# Shaping an antibody Fv against a phage tail assembly protein

The target was a phage tail assembly protein, or possibly one domain of it.

Target sequence: MSHQIQIYRSIPLQFPIKDGEGKDITELKIRRAKVADIKQMSNFKGTDADKEIYMLSLLTGLVPEDFDAMDIADYAKVQAALADMQKGK

Starting Fv, numbered sequentially along each chain: VH: EVKLEESGGGLVQPGRSMKLSCVASGFDQSVYYANWVRQSPEKGLEWIAQIKTLLWLFETYYSDSVKGRFTISRDDSKSSVYLQMKNLRSEDMGIYYCTWLLGYETNWGQGTSVTVSS VL: DVVMTQTPLSLPVSLGDQASISCRSSQSLVDSFGYNELHWYLQKPGQSPKLLIHRASNRASGVPDRFSGSGSGTDFTLKISRVEAEDLGVYFCSQNLQRPYTFGGGTKLELK

Modelled complex:
């Protein structure tokens, strides 16, 4: 059991997605990014979108395929929330 | 709704400078990557420069054809991306598009024309 | 740099024809997730390019199902099952797997 309390932001999805078991994902819980997460994203081979999706998978515990199924409007909200958290909010 | 408006193009003499601007509205551009892509009859579509987001510390990239002469920058408080072009050459002539990328979606402006002529 | 080669350069058609456009890359376009980072654009006269297909085979929002993309690695094809007047213009393939991002030379789809 971790000794640290993880701060999560919950982001509701306007257009729910299915996980690998067919269950609805209606919200994301995203933890705050650390420098190590930025380094892992930067070192990932792929397009910029692939690198971001890889990091988001680390921060949410979802798999990259879940993000491929996401509506772009919801993805923009996820990115905006990450940007807010990066600013200390 | 979504609007992208390039400006700053026109006629310029070789060796001179020009600054292009692109203003975005109708979406939160601060989470989008910004690029400049130019189009000419001789070379077709050519990616020129990119500036990433705060997540990437606004990292920039340039094609070899413009490296050292062009500078991309952004001001998220003005929803804008810029291309400062120095020492313009005839091969820089064309239509310059700003593009905004989030995920796999790309929005293109209508373009601004740059003519390099003595 | 990744060189993108399109054929044909010009494709004259009659409305209702099937059209097929080829794009080949000088290097594999497969990324670390196994996706082909090959994209197709249409530029209609007087307009900027618009995305039709991303990642070789996925239609962008609002793109009719008469457009289909296929291929993998270095060899890709765009097909239009029944050409309509609104489909006329120049088609470009592009890659964004590595910088510099590069485009094919274009294929002009035009009436006979």
């Amino acid at each position: 059991m971790s000794h640290q309390i993880q701060i999560y932001r919950s982001i509701p999805l306007q257009f729910p997605i299915k996980d690998g078991e067919g269950k609805d994902i209606t919200e994301l819980k995203i933890r705050r990014a650390k420098v190590a997460d930025i380094k892992q994203m930067s070192n990932f081979k792929g397009t910029d979108a692939d690198k971001e999706i890889y990091m988001l998978s680390l921060l949410t515990g979802l798999v990259p395929e879940d993000f491929d199924a996401m509506d772009i409007a919801d993805y923009a909200k996820v990115q905006a929330a990450l940007a807010d958290m990066q600013k200390g909010k | 709704e979504v609007k992208l408006e390039e400006s700053g193009g026109g006629l310029v003499q070789p060796g001179r400078s020009m600054k292009l601007s692109c203003v975005a509205s109708g979406f939160d551009q601060s989470v989008y990557y910004a690029n400049w892509v130019r189009q000419s009859p001789e070379k077709g579509l050519e990616w020129i420069a990119q500036i990433k987001t705060l997540l990437w510390l606004f990292e920039t990239y340039y094609s070899d054809s413009v490296k050292g002469r062009f500078t991309i920058s952004r001001d998220d408080s003005k929803s804008s991306v810029y291309l400062q072009m120095k020492n313009l050459r005839s091969e820089d002539m064309g239509i310059y598009y700003c593009t905004w990328l989030l995920g796999y979606e790309t929005n293109w402006g209508q373009g601004t024309s740059v003519t390099v002529s003595s | 740099d990744v060189v993108m080669t399109q054929t044909p350069l010009s494709l004259p058609v009659s409305l209702g024809d099937q059209a097929s456009i080829s794009c080949r890359s000088s290097q594999s376009l497969v990324d670390s997730f196994g996706y082909n980072e090959l994209h197709w654009y249409l530029q209609k006269p007087g307009q900027s390019p618009k995305l039709l297909i991303h990642r070789a085979s996925n239609r962008a929002s609002g793109v009719p199902d008469r457009f289909s993309g296929s291929g993998s690695g270095t060899d890709f094809t765009l097909k239009i099952s029944r050409v309509e007047a609104e489909d006329l213009g120049v088609y470009f393939c592009s890659q964004n797997l590595q910088r510099p991002y590069t485009f094919g030379g274009g294929t002009k789809l035009e009436l006979k």

All structures here were predicted, and every outcome came from a computed assessment of those interfaces rather than a measurement.

## The heavy and light loops around the target's helices

Step 1 applied heavy L55I to the starting design, the first baseline. This CDR-H2 leucine lay against target M41, E52, M55 and L82. The variant ranked lower and was dropped. Isoleucine kept L82 and reached A83 and Q86, but left the other partners. Its branch near the backbone probably fitted the space less well.

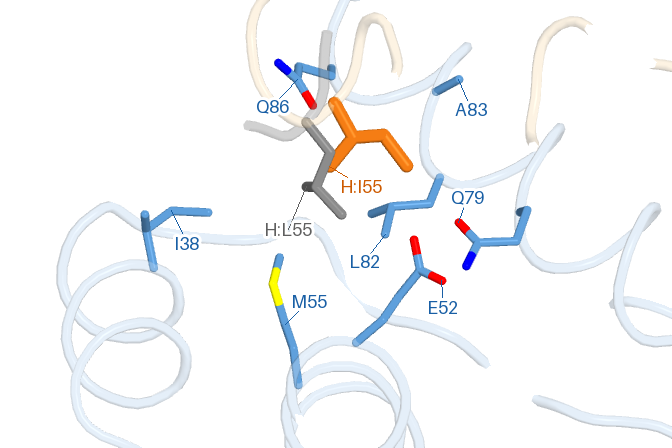
Heavy L55I near target E52, M55, L82, A83 and Q86, with the old side chain gray, the new one orange and target residues blue. The close-ups each come from a single predicted structure, whose polar contacts are dashed; the text counts only contacts that most of the models share.

Step 2 combined heavy Y104H with light R55Y. The CDR-H3 tyrosine rested on target A49 and I53, while the CDR-L2 arginine formed salt bridges with target D50 and D68. The modelled interface deteriorated sharply, and the baseline stayed. No reliable pose emerged. Removing a positive charge beside acidic residues was a plausible cause, but either substitution could have been responsible.

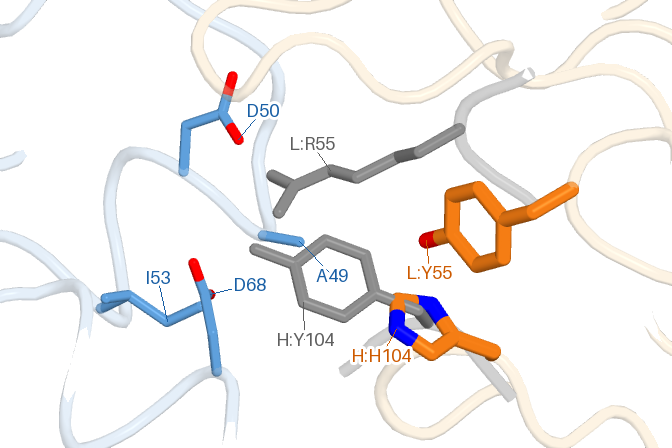
Heavy Y104H and light R55Y with target A49, D50, I53 and D68.

Step 3 made light R99G and Y101W in CDR-L3. The arginine had a salt bridge to target D48, which the tyrosine only grazed. The ranking hardly moved, and neither substitution was kept. Glycine had no lasting contact, and tryptophan remained marginal. The salt bridge therefore seemed dispensable here, unless tryptophan compensated for it.

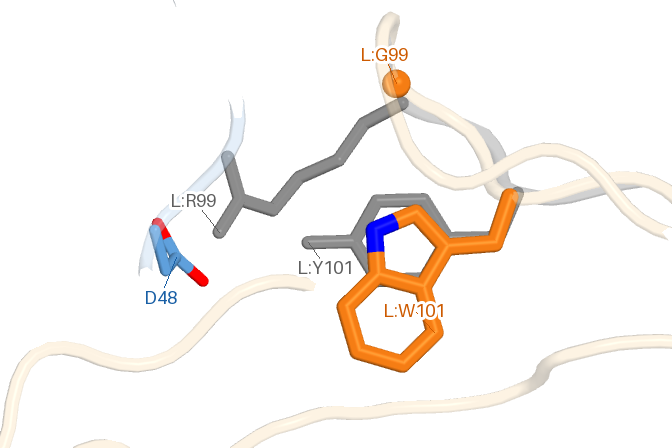
Light R99G and Y101W beside target D48.

In step 4, light Y35T replaced a CDR-L1 tyrosine that leaned on target D68 and hydrogen-bonded to it. The variant ranked level with the baseline, which was retained. Threonine made no consistent contact, suggesting that the tyrosine's bond had contributed little, as often happens when water can serve equally well.

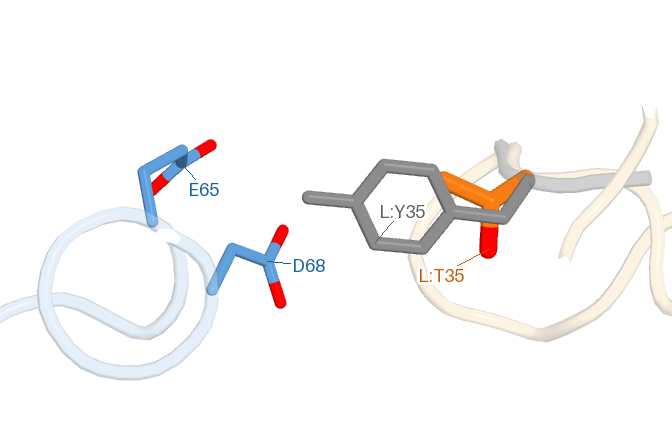
Light Y35T with target E65 and D68.

Step 5 altered CDR-H3 through heavy L102P and Y104I. The leucine touched target I72, Y75, A76 and Q79, and the tyrosine touched target A49 and I53. This pair ranked lower and was discarded. The variant could not be placed with confidence. Proline may have distorted the loop, or the aromatic ring may have been missed.

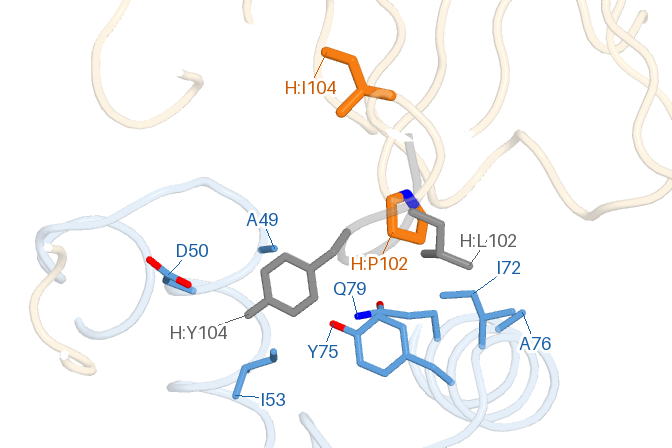
Heavy L102P and Y104I, laid onto the baseline pose, near target A49, I53, I72 and Y75.

## Target D48 and the neighbouring loop

Step 6 introduced heavy Q50H in CDR-H2, where glutamine only skimmed target D48. The modelled interface improved, making this the new baseline. Histidine hydrogen-bonded to D48, perhaps because its rigid ring presented a donor in a suitable place. Nearby packing also shifted: heavy Y33 gained target A49, and heavy L55 exchanged target M41 and M55 for Q79 and A83.

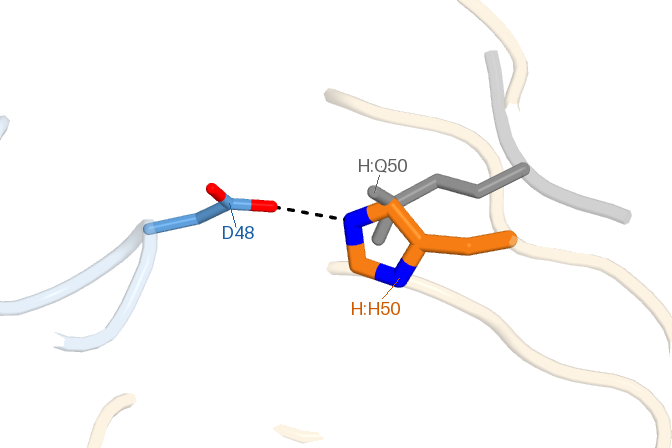
Heavy Q50H beside target D48.

Step 7 tested light L97G, removing a CDR-L3 side chain that lay over target K45 and G46. It ranked far lower, so leucine stayed. Glycine only brushed target G46 and T47, and new hydrogen bonds elsewhere did not compensate. Leucine probably supplied the bulk needed to cover this target loop.

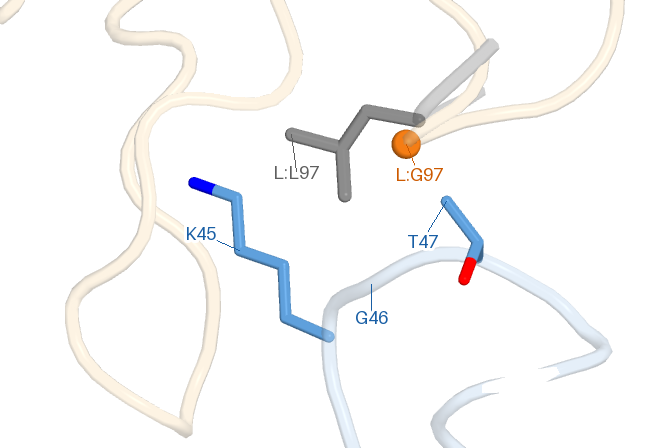
Light L97G with target K45, G46 and T47.

Step 8 paired heavy L102E with light R99I. By then the leucine rested on target Y75, and the arginine still bridged to target D48. A large deterioration of the modelled interface followed, and both were rejected. Neither new residue held a contact. Because losing the arginine had been tolerated in step 3, suspicion fell on placing glutamate at a hydrophobic contact, although isoleucine could also have done harm.

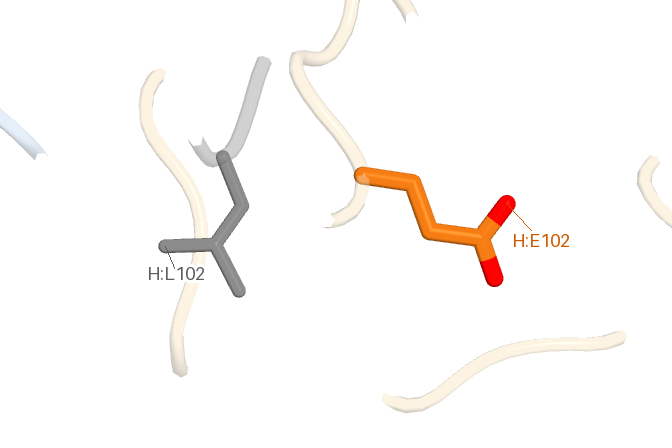
Heavy L102E, with the baseline binder laid onto the new pose and no target residue near enough to draw.

Step 9 brought together light S28D and R55I. The CDR-L1 serine was just within reach of target K45, and the arginine formed a salt bridge with target D50. The design ranked lower and was set aside. Neither replacement engaged the target steadily. As in step 2, the lost charge pair was a reasonable explanation, though again it was not isolated.

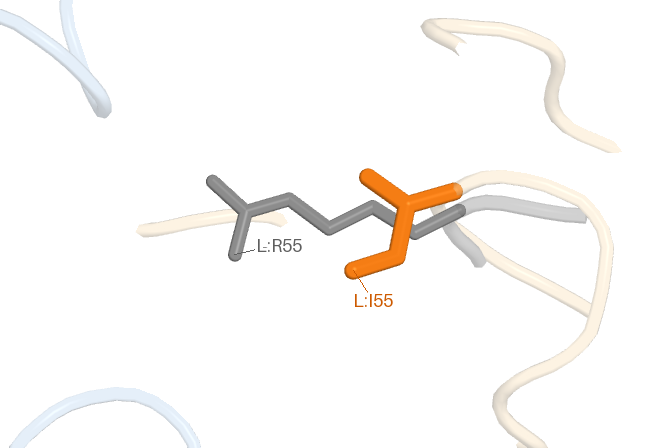
Light R55I, with the baseline binder superposed on the new pose and no target residue within drawing range.

Step 10 tried light S28N and L97T, changing the serine at the fringe of target K45 and the leucine covering target K45 and G46. The modelled interface deteriorated severely, leaving the baseline in place. Asparagine found no stable partner, and threonine scarcely reached target T47. Together with step 7, this pointed to a need for a larger side chain at light 97.

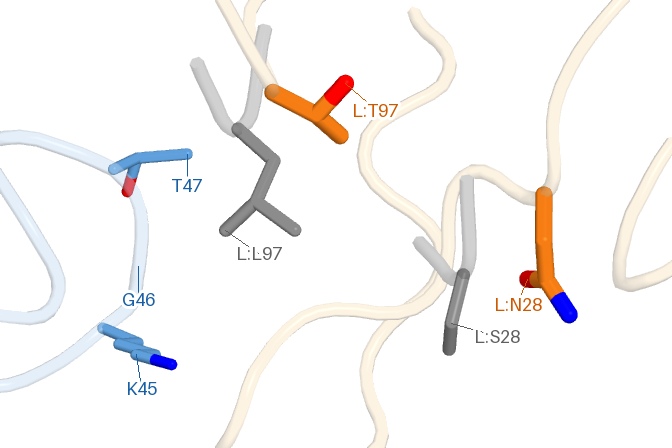
Light L97T and S28N near target K45, G46 and T47.

Step 11 combined the reversion heavy H50Q with light Y101W. Histidine had hydrogen-bonded to target D48, while tyrosine made only glancing contact with it. The result ranked lower, and histidine was retained. Tryptophan stayed peripheral, but glutamine now also hydrogen-bonded to D48, so that bond alone could not explain the ranking. The surrounding fit may have mattered, since heavy Y33 lost target A49.

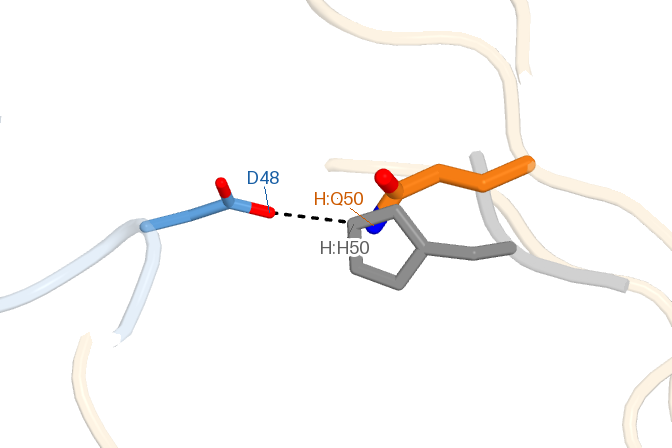
Heavy H50Q next to target D48.

## Target E52, the F44 loop and the D50–D68 patch

In step 12, heavy W56E replaced a CDR-H2 tryptophan that sat against target M41 and E52 and hydrogen-bonded to the latter. The variant ranked much lower and was abandoned. Its pose was too uncertain to interpret. Glutamate lacks the ring's broad surface and hydrogen-bond donor, and it would probably have repelled target E52.

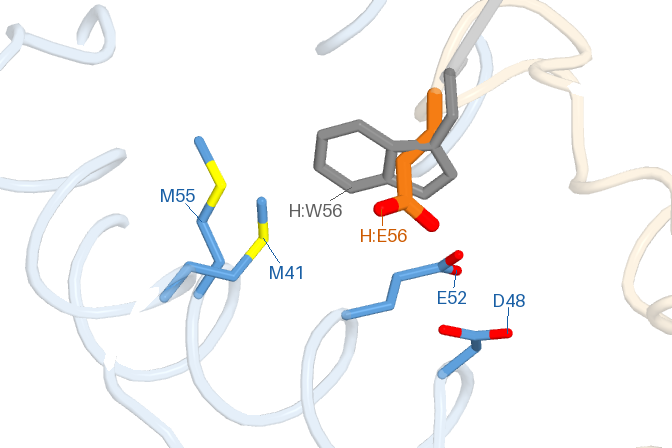
Heavy W56E with target M41, D48, E52 and M55.

Step 13 swapped neighbours in CDR-L1 through light D31S and S32D. The aspartate sat near the similarly charged target D50. The serine contacted target F44 and K45, hydrogen-bonding to the K45 backbone. This design ranked higher and became the baseline. Light S31 lightly touched target K45 and G46, while light D32 preserved the old serine's contacts. Relief of repulsion from target D50 was a likely reason, although the substitutions were not tested separately.

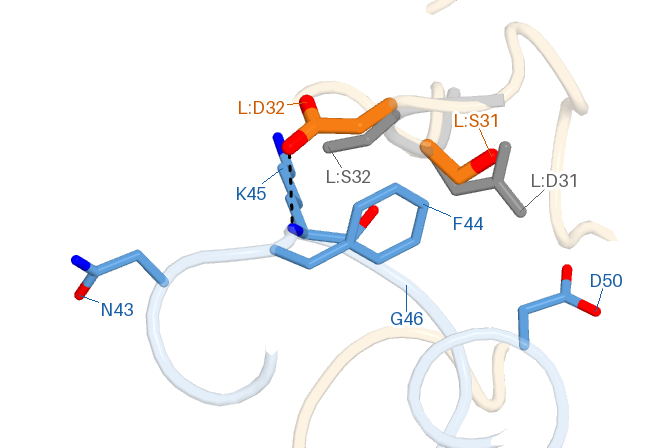
Light D31S and S32D near target F44, K45, G46 and D50.

Step 14 made light D32N and Y35R. The aspartate held target F44 and K45, and the tyrosine lay at the edge of target D50 and D68. The modelled interface was about as good as before, and the pair was not adopted. Asparagine kept the loop contacts, and arginine formed salt bridges to both target aspartates. Those bridges brought no net gain, possibly because charged groups must shed water to pair.

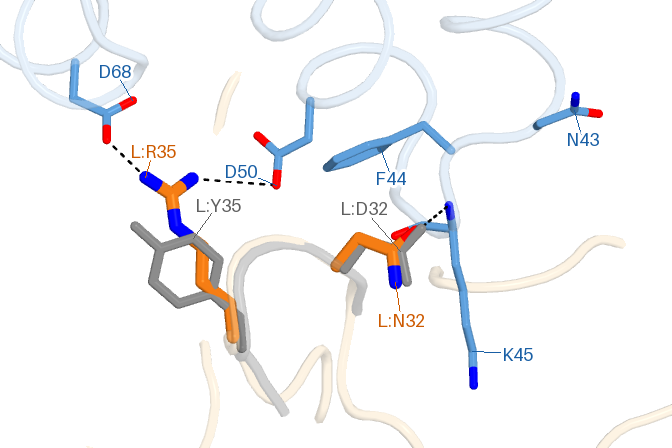
Light D32N and Y35R with target F44, K45, D50 and D68.

## The heavy loops and their light-chain neighbours

Step 15 introduced heavy L54F in CDR-H2 and heavy G103R in CDR-H3. Neither old residue had a persistent target contact in the baseline. The modelled interface improved, and both substitutions were carried forward. Phenylalanine settled on the target helix at Q79, A80 and A83, while arginine formed salt bridges with target D50 and D68. Small alanines leave room for a flat ring, and an acidic patch suits arginine, so either or both may have helped.

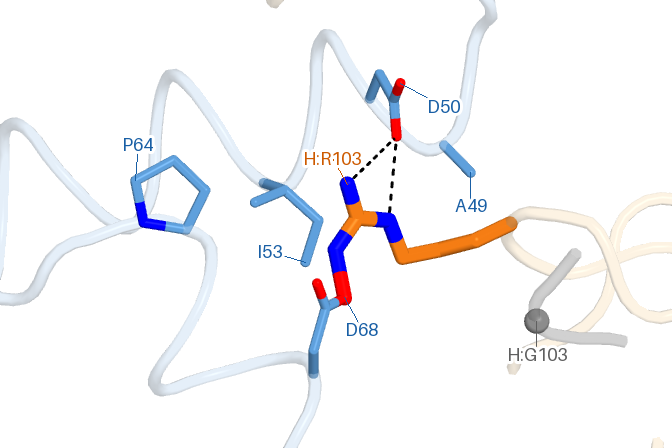
Heavy G103R among target A49, D50, I53, P64 and D68.

Step 16 combined heavy Y33S with light E37A. The CDR-H1 tyrosine lay on target D48 and A49 and hydrogen-bonded to target E52. The CDR-L1 glutamate touched target T47, close to the negative charge of target D50. The variant ranked far lower and was not kept. Serine lost the tyrosine's contacts, alanine hardly reached T47, and heavy R103 lost its bridge to D50. Any relief of repulsion was apparently outweighed by these losses.

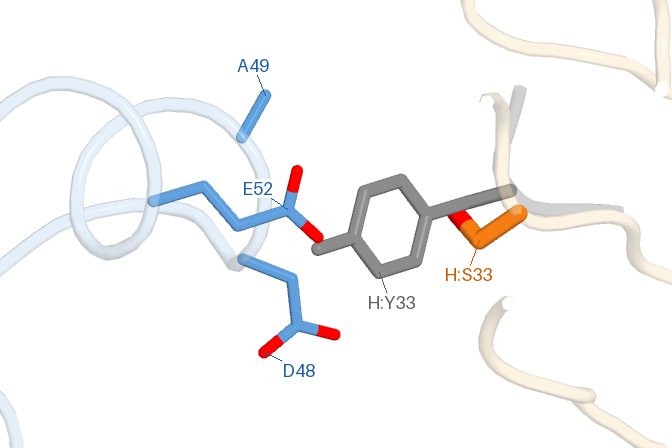
Heavy Y33S with target D48, A49 and E52.

Step 17 tested heavy D28E and light Y35K. The CDR-H1 aspartate grazed target I72 and A76, as the tyrosine did target D50 and D68. The ranking was essentially unchanged, and so the baseline stood. The longer glutamate reached I72 more fully, whereas lysine had no regular partner. Both positions were probably too peripheral to matter much.

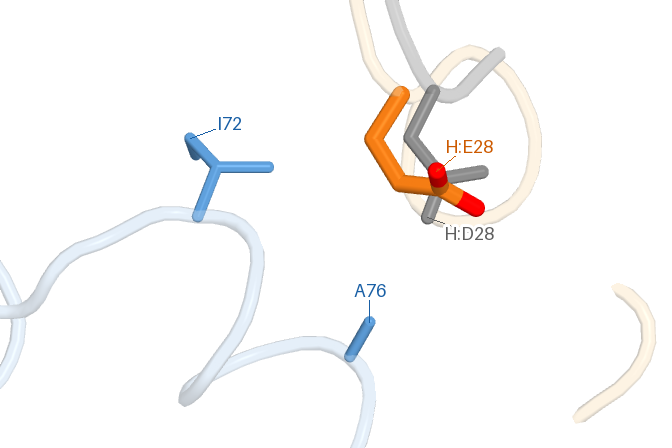
Heavy D28E near target I72 and A76.

## The whole interface

The best design came from step 15 and carried heavy Q50H, L54F and G103R with light D31S and S32D. It ranked far higher than the start, and its interface was predicted with confidence.

Final Fv: VH: EVKLEESGGGLVQPGRSMKLSCVASGFDQSVYYANWVRQSPEKGLEWIAHIKTFLWLFETYYSDSVKGRFTISRDDSKSSVYLQMKNLRSEDMGIYYCTWLLRYETNWGQGTSVTVSS VL: DVVMTQTPLSLPVSLGDQASISCRSSQSLVSDFGYNELHWYLQKPGQSPKLLIHRASNRASGVPDRFSGSGSGTDFTLKISRVEAEDLGVYFCSQNLQRPYTFGGGTKLELK

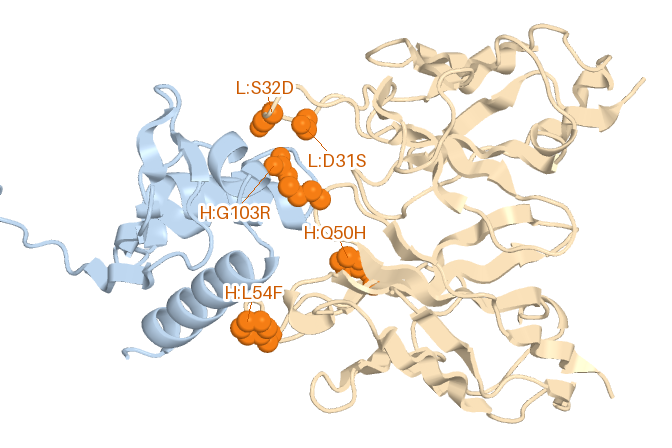
The final complex, with the target pale blue, the binder pale orange and side chains that differ from the start as orange spheres.

The predictions favored a binder that met the target's acidic residues with hydrogen-bond donors and well-placed positive charge. Histidine at heavy 50 faced target D48, and the aromatic donors heavy Y33 and W56 served target E52. Arginine at heavy 103 reached target D50 and D68, with light R55 also bridging to D50 and a neutral serine nearby at light 31. Of these binder positions, only heavy 50 and 56 were tested alone.

For packing, the models preferred leucine at heavy 55 beside target L82, and at light 97 over target K45 and G46. Paired substitutions also supported heavy F54 against the helix around target A80, heavy L102 beside target Y75, and keeping heavy Y104. Light 32 held the target K45 backbone as serine, aspartate or asparagine, while light F33 packed broadly but was never varied.

The predictions argued against shrinking light L97, stripping the heavy-chain aromatics, putting proline or glutamate at heavy 102, and bringing negative charge close to target D50 or E52. They showed no net reward for changing light 35, even when new salt bridges formed there.